Engineer: The target is an arthropod pseudouridine 5'-phosphatase: MQYKKVSHVLFDLDGLLLDSETLYTEAFTTVCAKYNKTFTWELKASLLGFQGHECAEKIVKTLDLPITKEEFMKECFKIYEVLFPKVQLMPGARKLVEHLHKKGVPIALATSSSKDSVDMKMQNHKYLLNLFHHLTMGSSDPEVTKGKPDPAIFLVCASRFPDKPKPENCLVFEDAVNGVKAACAANMQVVVVPDPRIDSTLLQDATVVLKSLEDFEPQLFGLPAYD

The starting design is a 90-residue minibinder: MTILEELQELERKQPGALAMLFFASDMAFEDAASGKDDGARFLRSVIADADLSPRLRELFGAIAGDDEERQDEAMAELKRARARLRELRQ

Computed backbone of the complex, before any changes:
């Protein structure tokens, strides 16, 4: 055991358990193609660190699209509704969640997404959702008053286990800088599985940085080892 | 009419508008924590496209930051109404 022992695990959803990046790329590609423009890999790479609306502005300007960034986002949303049912799990996500559940480790989901969004994205992965003790969905939860990097979502999520674990006994899985900041502000250990293009200095407060959930070793945190 | 009933009426009159408003409201919520206003601007654009009652216009406008004092309360009201809509759809 190389890290502080934990007893409870909190998972982010988008970018950690779900391959949401592929969904966004497909939507951007589709909308750009409607206007006879190609969403190139070079443009995609230049969007690292931008949020959805910032991406829309850069795409519209760079490709000289004949629509506003708001119109671009509206068109993307319509495509997201078609694509959400098709989103895939990240490598190692199913194995890890199933393992922890089988071994009796309390697990919960802590996501910024709304319940409607989670239901749509996970409609073909409901078996996985059933393994969590509870789901905390920030956009649908009145007790989550602020989004990441505020620690509220992780503190609220942890408080909903019957045994009320102390934050230092919780392990967070995240993919994003704001999620790492939120976990640290909650006084929780955090495993980050980031986009490889993210500057590693932005992630230095994470307990461990992994390239994939497939590389996670539960026993280093006092969790049951894989069989 | 209640907020819930007005949302249901909007869904009937303008299919898809409600889903877009919820998407934009979620974005504005997330951006507010980061100190950015792009989600709020997007929400205002979606508000302009929707045939909203005065009460709904006030609600979504407050979420977009038109009334900073009311913004958190408006978001909480929307969250409760959305929860009720989900119950009715099952």
């Amino acid at each position: 055991m190389q890290y502080k022992k934990v007893s409870h695990v909190l998972f982010d959803l988008d970018g950690l358990l779900l391959d949401s990046e592929t969904l966004y790329t497909e939507a951007f590609t589709t909308v750009c193609a409607k206007y006879n423009k190609t969403f190139t890999w070079e443009l995609k790479a230049s969007l690292l660190g931008f949020q959805g609306h910032e991406c829309a502005e850069k795409i519209v300007k760079t490709l000289d699209l004949p629509i506003t960034k708001e119109e671009f986002m509206k068109e993307c949303f319509k495509i997201y509704e078609v694509l959400f049912p098709k989103v895939q799990l990240m490598p190692g996500a199913r194995k890890l969640v199933e393992h922890l559940h089988k071994k009796g480790v309390p697990i919960a989901l802590a996501t910024s997404s709304s319940k409607d969004s989670v239901d749509m994205k996970m409609q073909n992965h409901k078996y996985l959702l059933n393994l969590f003790h509870h789901l905390t969905m920030g956009s649908s939860d009145p007790e989550v008053t602020k989004g990441k990097p505020d620690p509220a979502i992780f503190l609220v999520c942890a408080s909903r286990f019957p045994d009320k674990p102390k934050p230092e006994n919780c392990l967070v899985f995240e993919d994003a800088v704001n999620g790492v900041k939120a976990a640290c502000a909650a006084n929780m250990q955090v495993v980050v599985v980031p986009d490889p293009r993210i500057d590693s200095t932005l992630l230095q407060d994470a307990t461990v940085v992994l390239k994939s959930l497939e590389d996670f070793e539960p026993q280093l945190f006092g969790l049951p080892a894989y069989d | 009419m209640t907020i819930l009933e007005e949302l249901q009426e909007l869904e009937r009159k303008q299919p898809g508008a409600l889903a877009m408003l919820f998407f934009a409201s979620d974005m504005a919520f997330e951006d507010a924590a980061s100190g950015k206003d792009d989600g709020a601007r997007f929400l205002r654009s979606v508000i302009a496209d929707a045939d909203l009652s005065p009460r709904l216009r006030e609600l979504f406008g407050a979420i977009a930051g038109d009334d900073e004092e009311r913004q958190d309360e408006a978001m909480a009201e929307l969250k409760r109404a959305r929860a009720r809509l989900r119950e009715l759809r099952q």

Where do they meet?

Analyst: Binder helices 2 and 3 lie against target H53 and a helical face including M73, K74 and F77. Helices 2 and 5 reach the target's G138–G147 loop, and helix 5 also meets its K115 and D116. All structures and binding effects here are computed, not measured.

Engineer: Binder D31, in helix 2, hydrogen-bonds to target H53. How does D31L affect the thermodynamic favourability of binding?

Analyst: It is predicted to go up, and this variant becomes the incumbent, the design that later swaps build on. Leucine rests against H53, perhaps sparing the cost of stripping water from a charge.

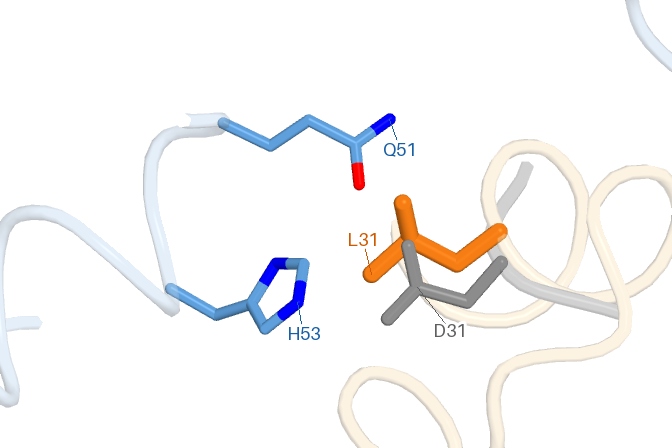
D31L beside target Q51 and H53, with the old side chain gray, the new one orange and target residues blue. Only one of the repeated predictions is pictured each time, with dashes for its possible hydrogen bonds; the text goes by what most predictions agree on, which may be fewer bonds.

Engineer: A33, in helix 2, grazes target K146 and G147. Tell me plainly whether A33E helps or harms binding.

Analyst: Harms, by prediction. Glutamate only brushes target T145, so it may add a charge without a partner.

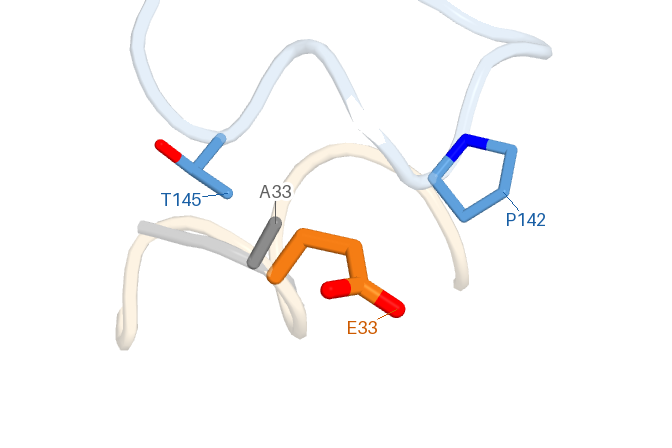
A33E with target P142 and T145, the old binder overlaid on the new pose.

Engineer: R86, in helix 5, salt-bridges target D116 and lies against the similarly charged K115. Does R86E gain or lose affinity?

Analyst: It loses predicted affinity. Glutamate pairs with K115 but sits near target D116 and D119, whose repulsion probably outweighs that gain.

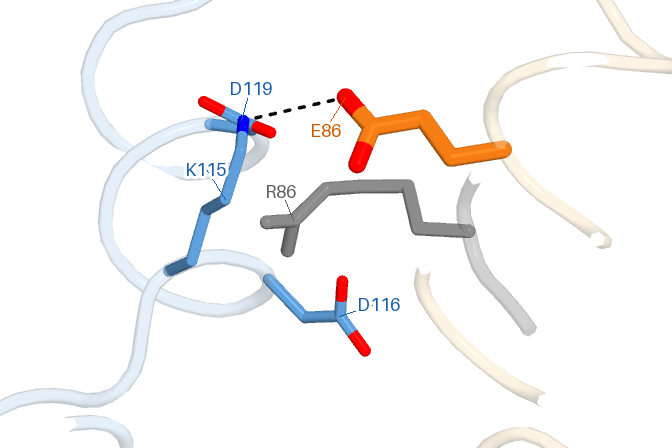
R86E with target K115, D116 and D119.

Engineer: A76, in helix 5, has no consistent target contact. What does A76L do to the favourability of binding?

Analyst: It rises in the model, and the swap is kept. Leucine reaches target P142, plausibly adding nonpolar burial. Binder D72 also gains a salt bridge to target K146, and binder R82 a hydrogen bond to target S114.

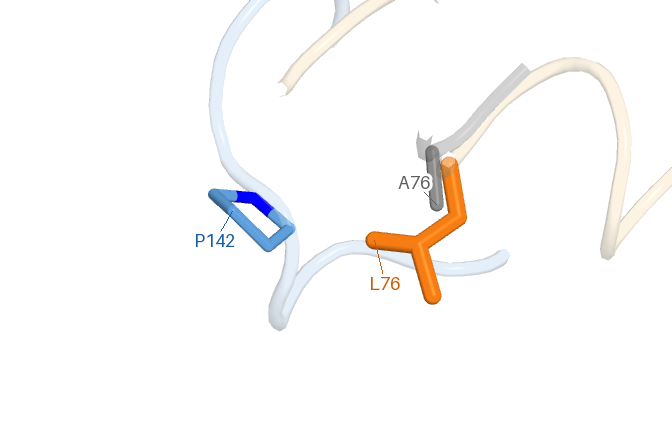
A76L with target P142.

Engineer: F42, in helix 3, nestles against target E70, M73 and K74. Does F42W help or harm?

Analyst: It harms predicted binding greatly. No reliable bound arrangement emerges, so I can only suggest that the larger ring fits poorly.

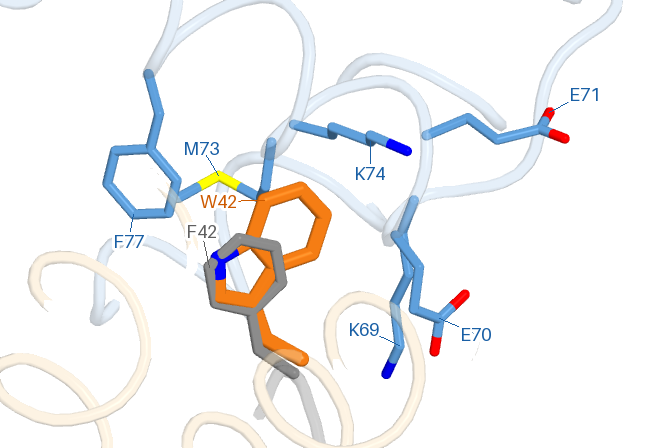
F42W with target K69, E70, E71, M73, K74 and F77.

Engineer: F22, in helix 2, just reaches target D116. Does F22I gain or lose affinity?

Analyst: It is expected to lose affinity. Isoleucine makes no lasting contact, and binder F29 leaves target V144, yet hydrogen bonds appear elsewhere. The contacts give no clear explanation.

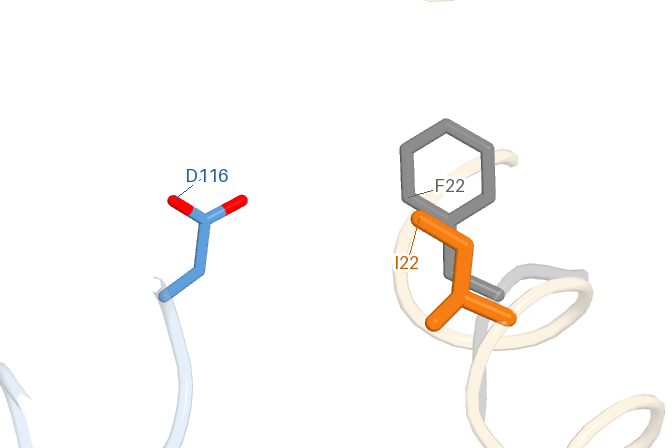
F22I with target D116.

Engineer: Back to binder F42, against target E70, M73 and K74. How does F42Q affect favourability?

Analyst: It falls sharply in the prediction, and the binder cannot be placed with confidence. With tryptophan also losing, the site seems to suit phenylalanine's particular size and nonpolar surface.

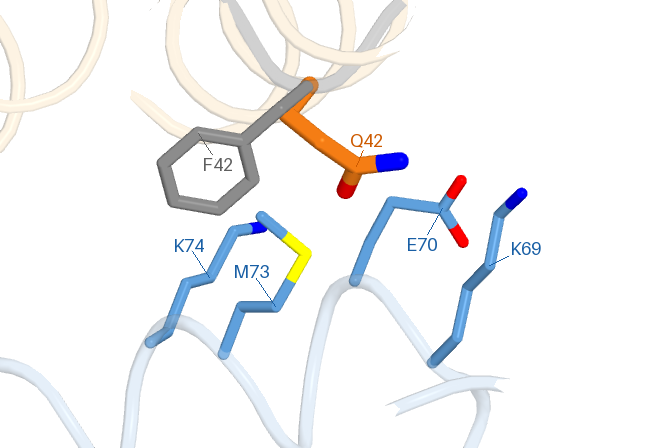
F42Q overlaid on the earlier pose, with target K69, E70, M73 and K74.

Engineer: K79, in helix 5, hydrogen-bonds to the target backbone at G138, D141 and V144 and lies along S139–D141. Does K79W help or harm?

Analyst: Neither, really, as modelled, so lysine stays. Tryptophan gives up those bonds but covers target S140 and P142, which may compensate.

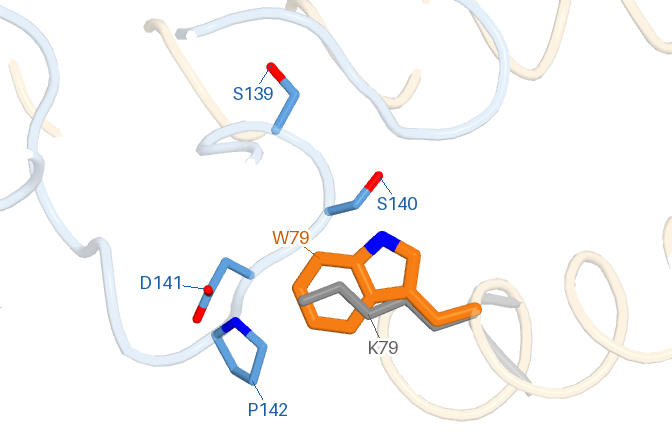
K79W with target S139 through P142, the old binder overlaid on the new pose.

Engineer: D72, in helix 5, salt-bridges target K146. Does D72E gain or lose affinity?

Analyst: Neither; predicted affinity is about unchanged, and aspartate stays. Glutamate only skims target T145 and K146, suggesting the bridge contributes little.

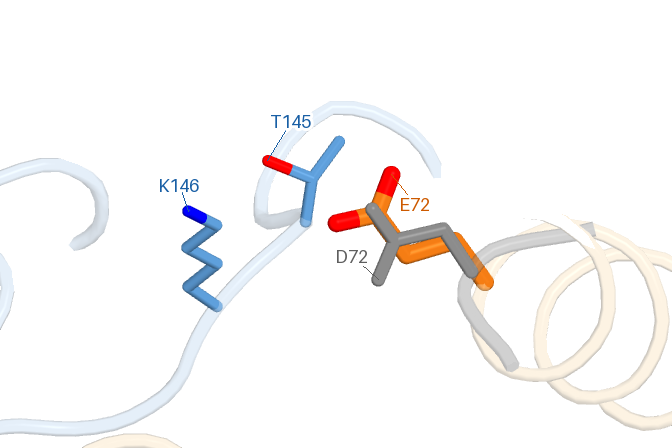
D72E with target T145 and K146.

Engineer: E30, in helix 2, rests on target S112. How does favourability respond to E30Q?

Analyst: It is computed to rise, giving a new incumbent. Glutamine keeps that contact and hydrogen-bonds to target S139 and the S112 backbone. Its amide can donate hydrogen bonds, unlike a carboxylate, which likely suits these loops.

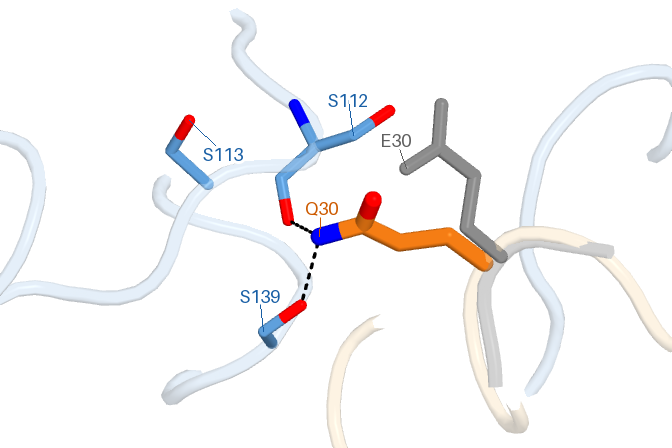
E30Q with target S112, S113 and S139.

Engineer: S34, in helix 2, lightly touches target K148, P149 and N178. Is S34T a help or a harm?

Analyst: Neither, by prediction, and it isn't kept. Threonine touches the same residues just as lightly, so its methyl apparently adds little.

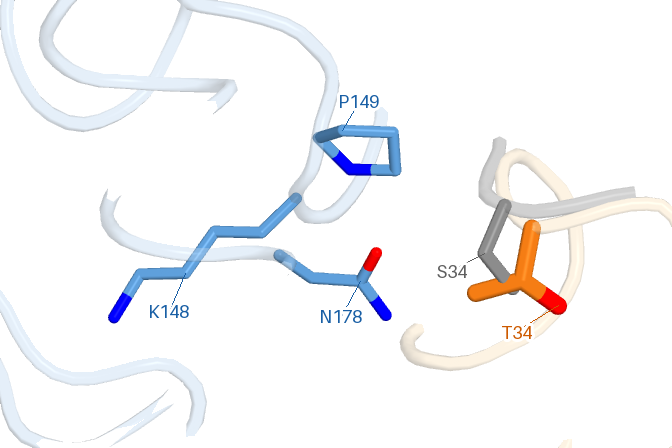
S34T with target K148, P149 and N178.

Engineer: Binder R86 still touches target K115 and pairs with D116. Does R86D gain or lose affinity?

Analyst: It loses a great deal in the model. Aspartate bridges to K115 but sits near the negative D116. Both acids lose, which suggests D116 is the more valuable partner.

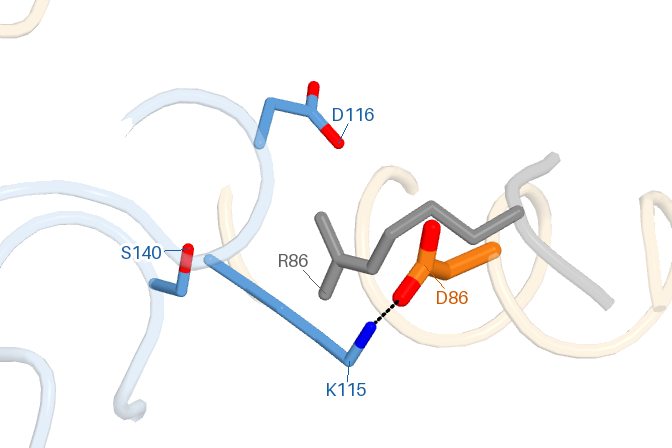
R86D with target K115, D116 and S140.

Engineer: L7, in helix 1, makes no regular contact with the target. How does L7M affect favourability?

Analyst: Predicted favourability drops steeply, with no dependable pose. Interface contacts don't explain it, though the binder's own packing might be disturbed.

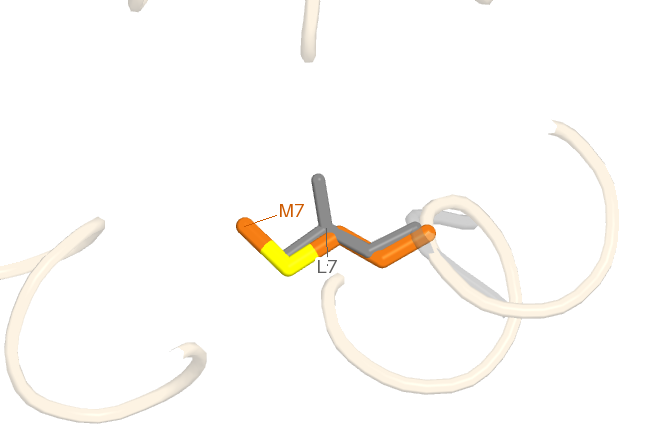
L7M overlaid on the earlier pose, with no target residue near enough to draw.

Engineer: M20, in helix 2, lies across target K74, F77 and K78. Does M20V help or harm?

Analyst: It harms modelled binding badly. Valine retains only F77, probably being too short to reach the lysines.

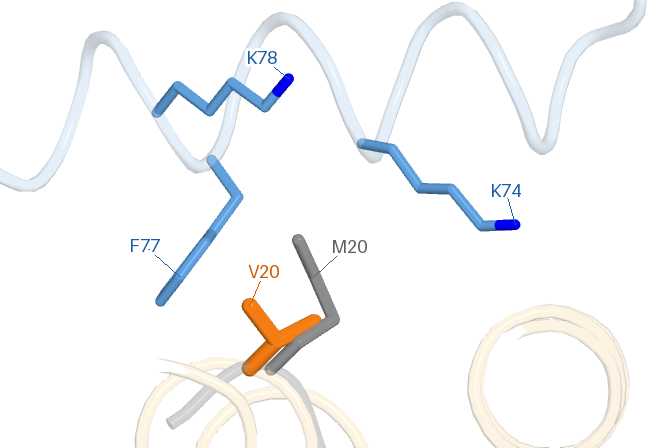
M20V with target K74, F77 and K78.

Engineer: Binder K79 still bonds to the target backbone at G138, D141 and V144. Does K79Y gain or lose affinity?

Analyst: It is predicted to lose heavily. Tyrosine merely grazes target S140, while binder F29 and Q30 lose some loop contacts. Unlike tryptophan, it seems to offer no packing in place of lysine's bonds.

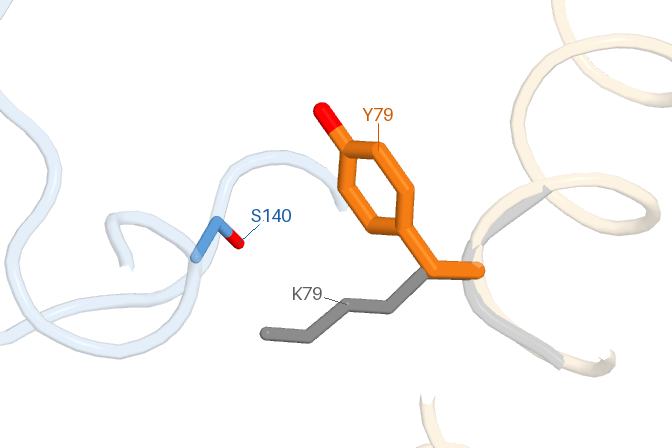
K79Y with target S140, the old binder overlaid on the new pose.

Engineer: S45, in helix 3, touches target E70 and hydrogen-bonds to K74. What happens to favourability with S45Y?

Analyst: It goes far down in the prediction, leaving the pose uncertain. A bulky ring may not fit where serine sits so close to the target helix.

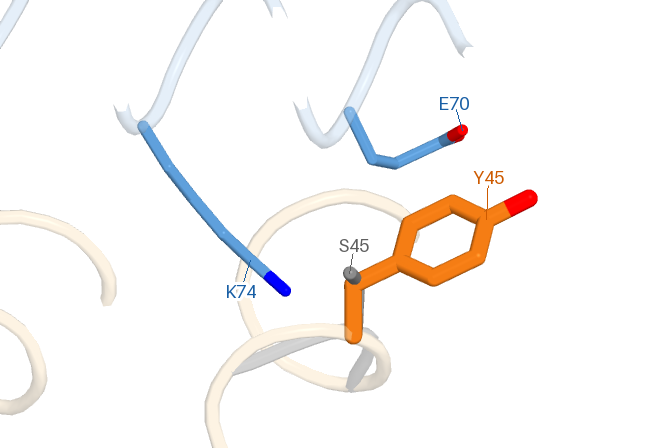
S45Y overlaid on the earlier pose, with target E70 and K74.

Engineer: Return to binder M20, across target K74, F77 and K78. Does M20R help or harm?

Analyst: Harms, and severely, as computed. Arginine keeps only F77, although binder R41 gains a salt bridge to target E70. As with valine, losing the lysine contacts probably matters, here perhaps through charge repulsion.

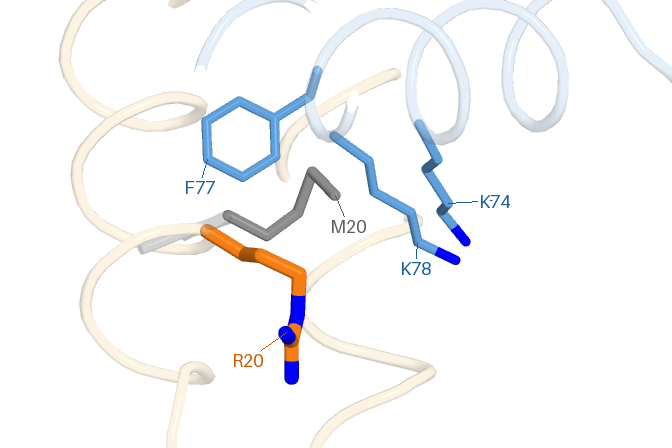
M20R with target K74, F77 and K78.

Engineer: D38, in helix 3, leans on target H53. Does D38G gain or lose affinity?

Analyst: It loses much of its predicted affinity. Glycine hardly reaches H53, and its flexibility may also loosen the helix.

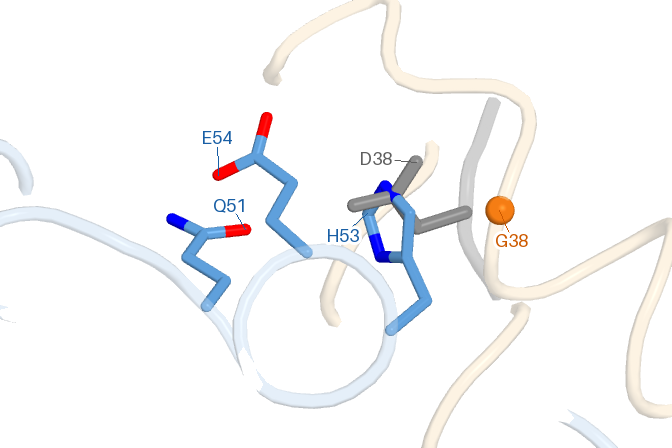
D38G with target Q51, H53 and E54.

Engineer: Which design comes out best?

Analyst: The incumbent, carrying E30Q, D31L and A76L, has a confidently modelled interface and is predicted to bind far better than the start: MTILEELQELERKQPGALAMLFFASDMAFQLAASGKDDGARFLRSVIADADLSPRLRELFGAIAGDDEERQDEAMLELKRARARLRELRQ

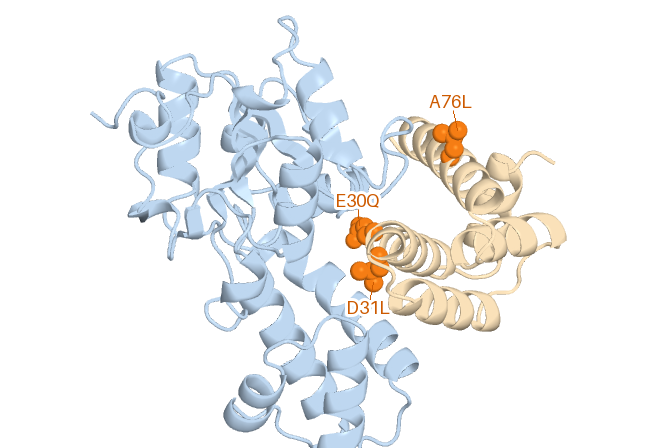
The final complex, with the target pale blue, the binder pale orange and side chains that differ from the start as orange spheres.

Engineer: What does this target want from a binder?

Analyst: Against the target's M73–K78 face, the predictions favour fitted nonpolar side chains, methionine at binder position 20 and phenylalanine at 42, with a small hydrogen-bonding residue at 45. Near target H53, they prefer leucine to aspartate at 31, though its direct contact doesn't persist in the final model, and aspartate to glycine at 38.

Along the target's loops, they favour a neutral amide at binder position 30, leucine at 76 and lysine at 79, where tryptophan does about as well but tyrosine does not. Binder R86 suits target D116. They argue against acids at binder positions 33 and 86, extra bulk at 42 and 45, and a short or positive side chain at 20. They also favour keeping binder L7 and F22, despite how little either touches the target.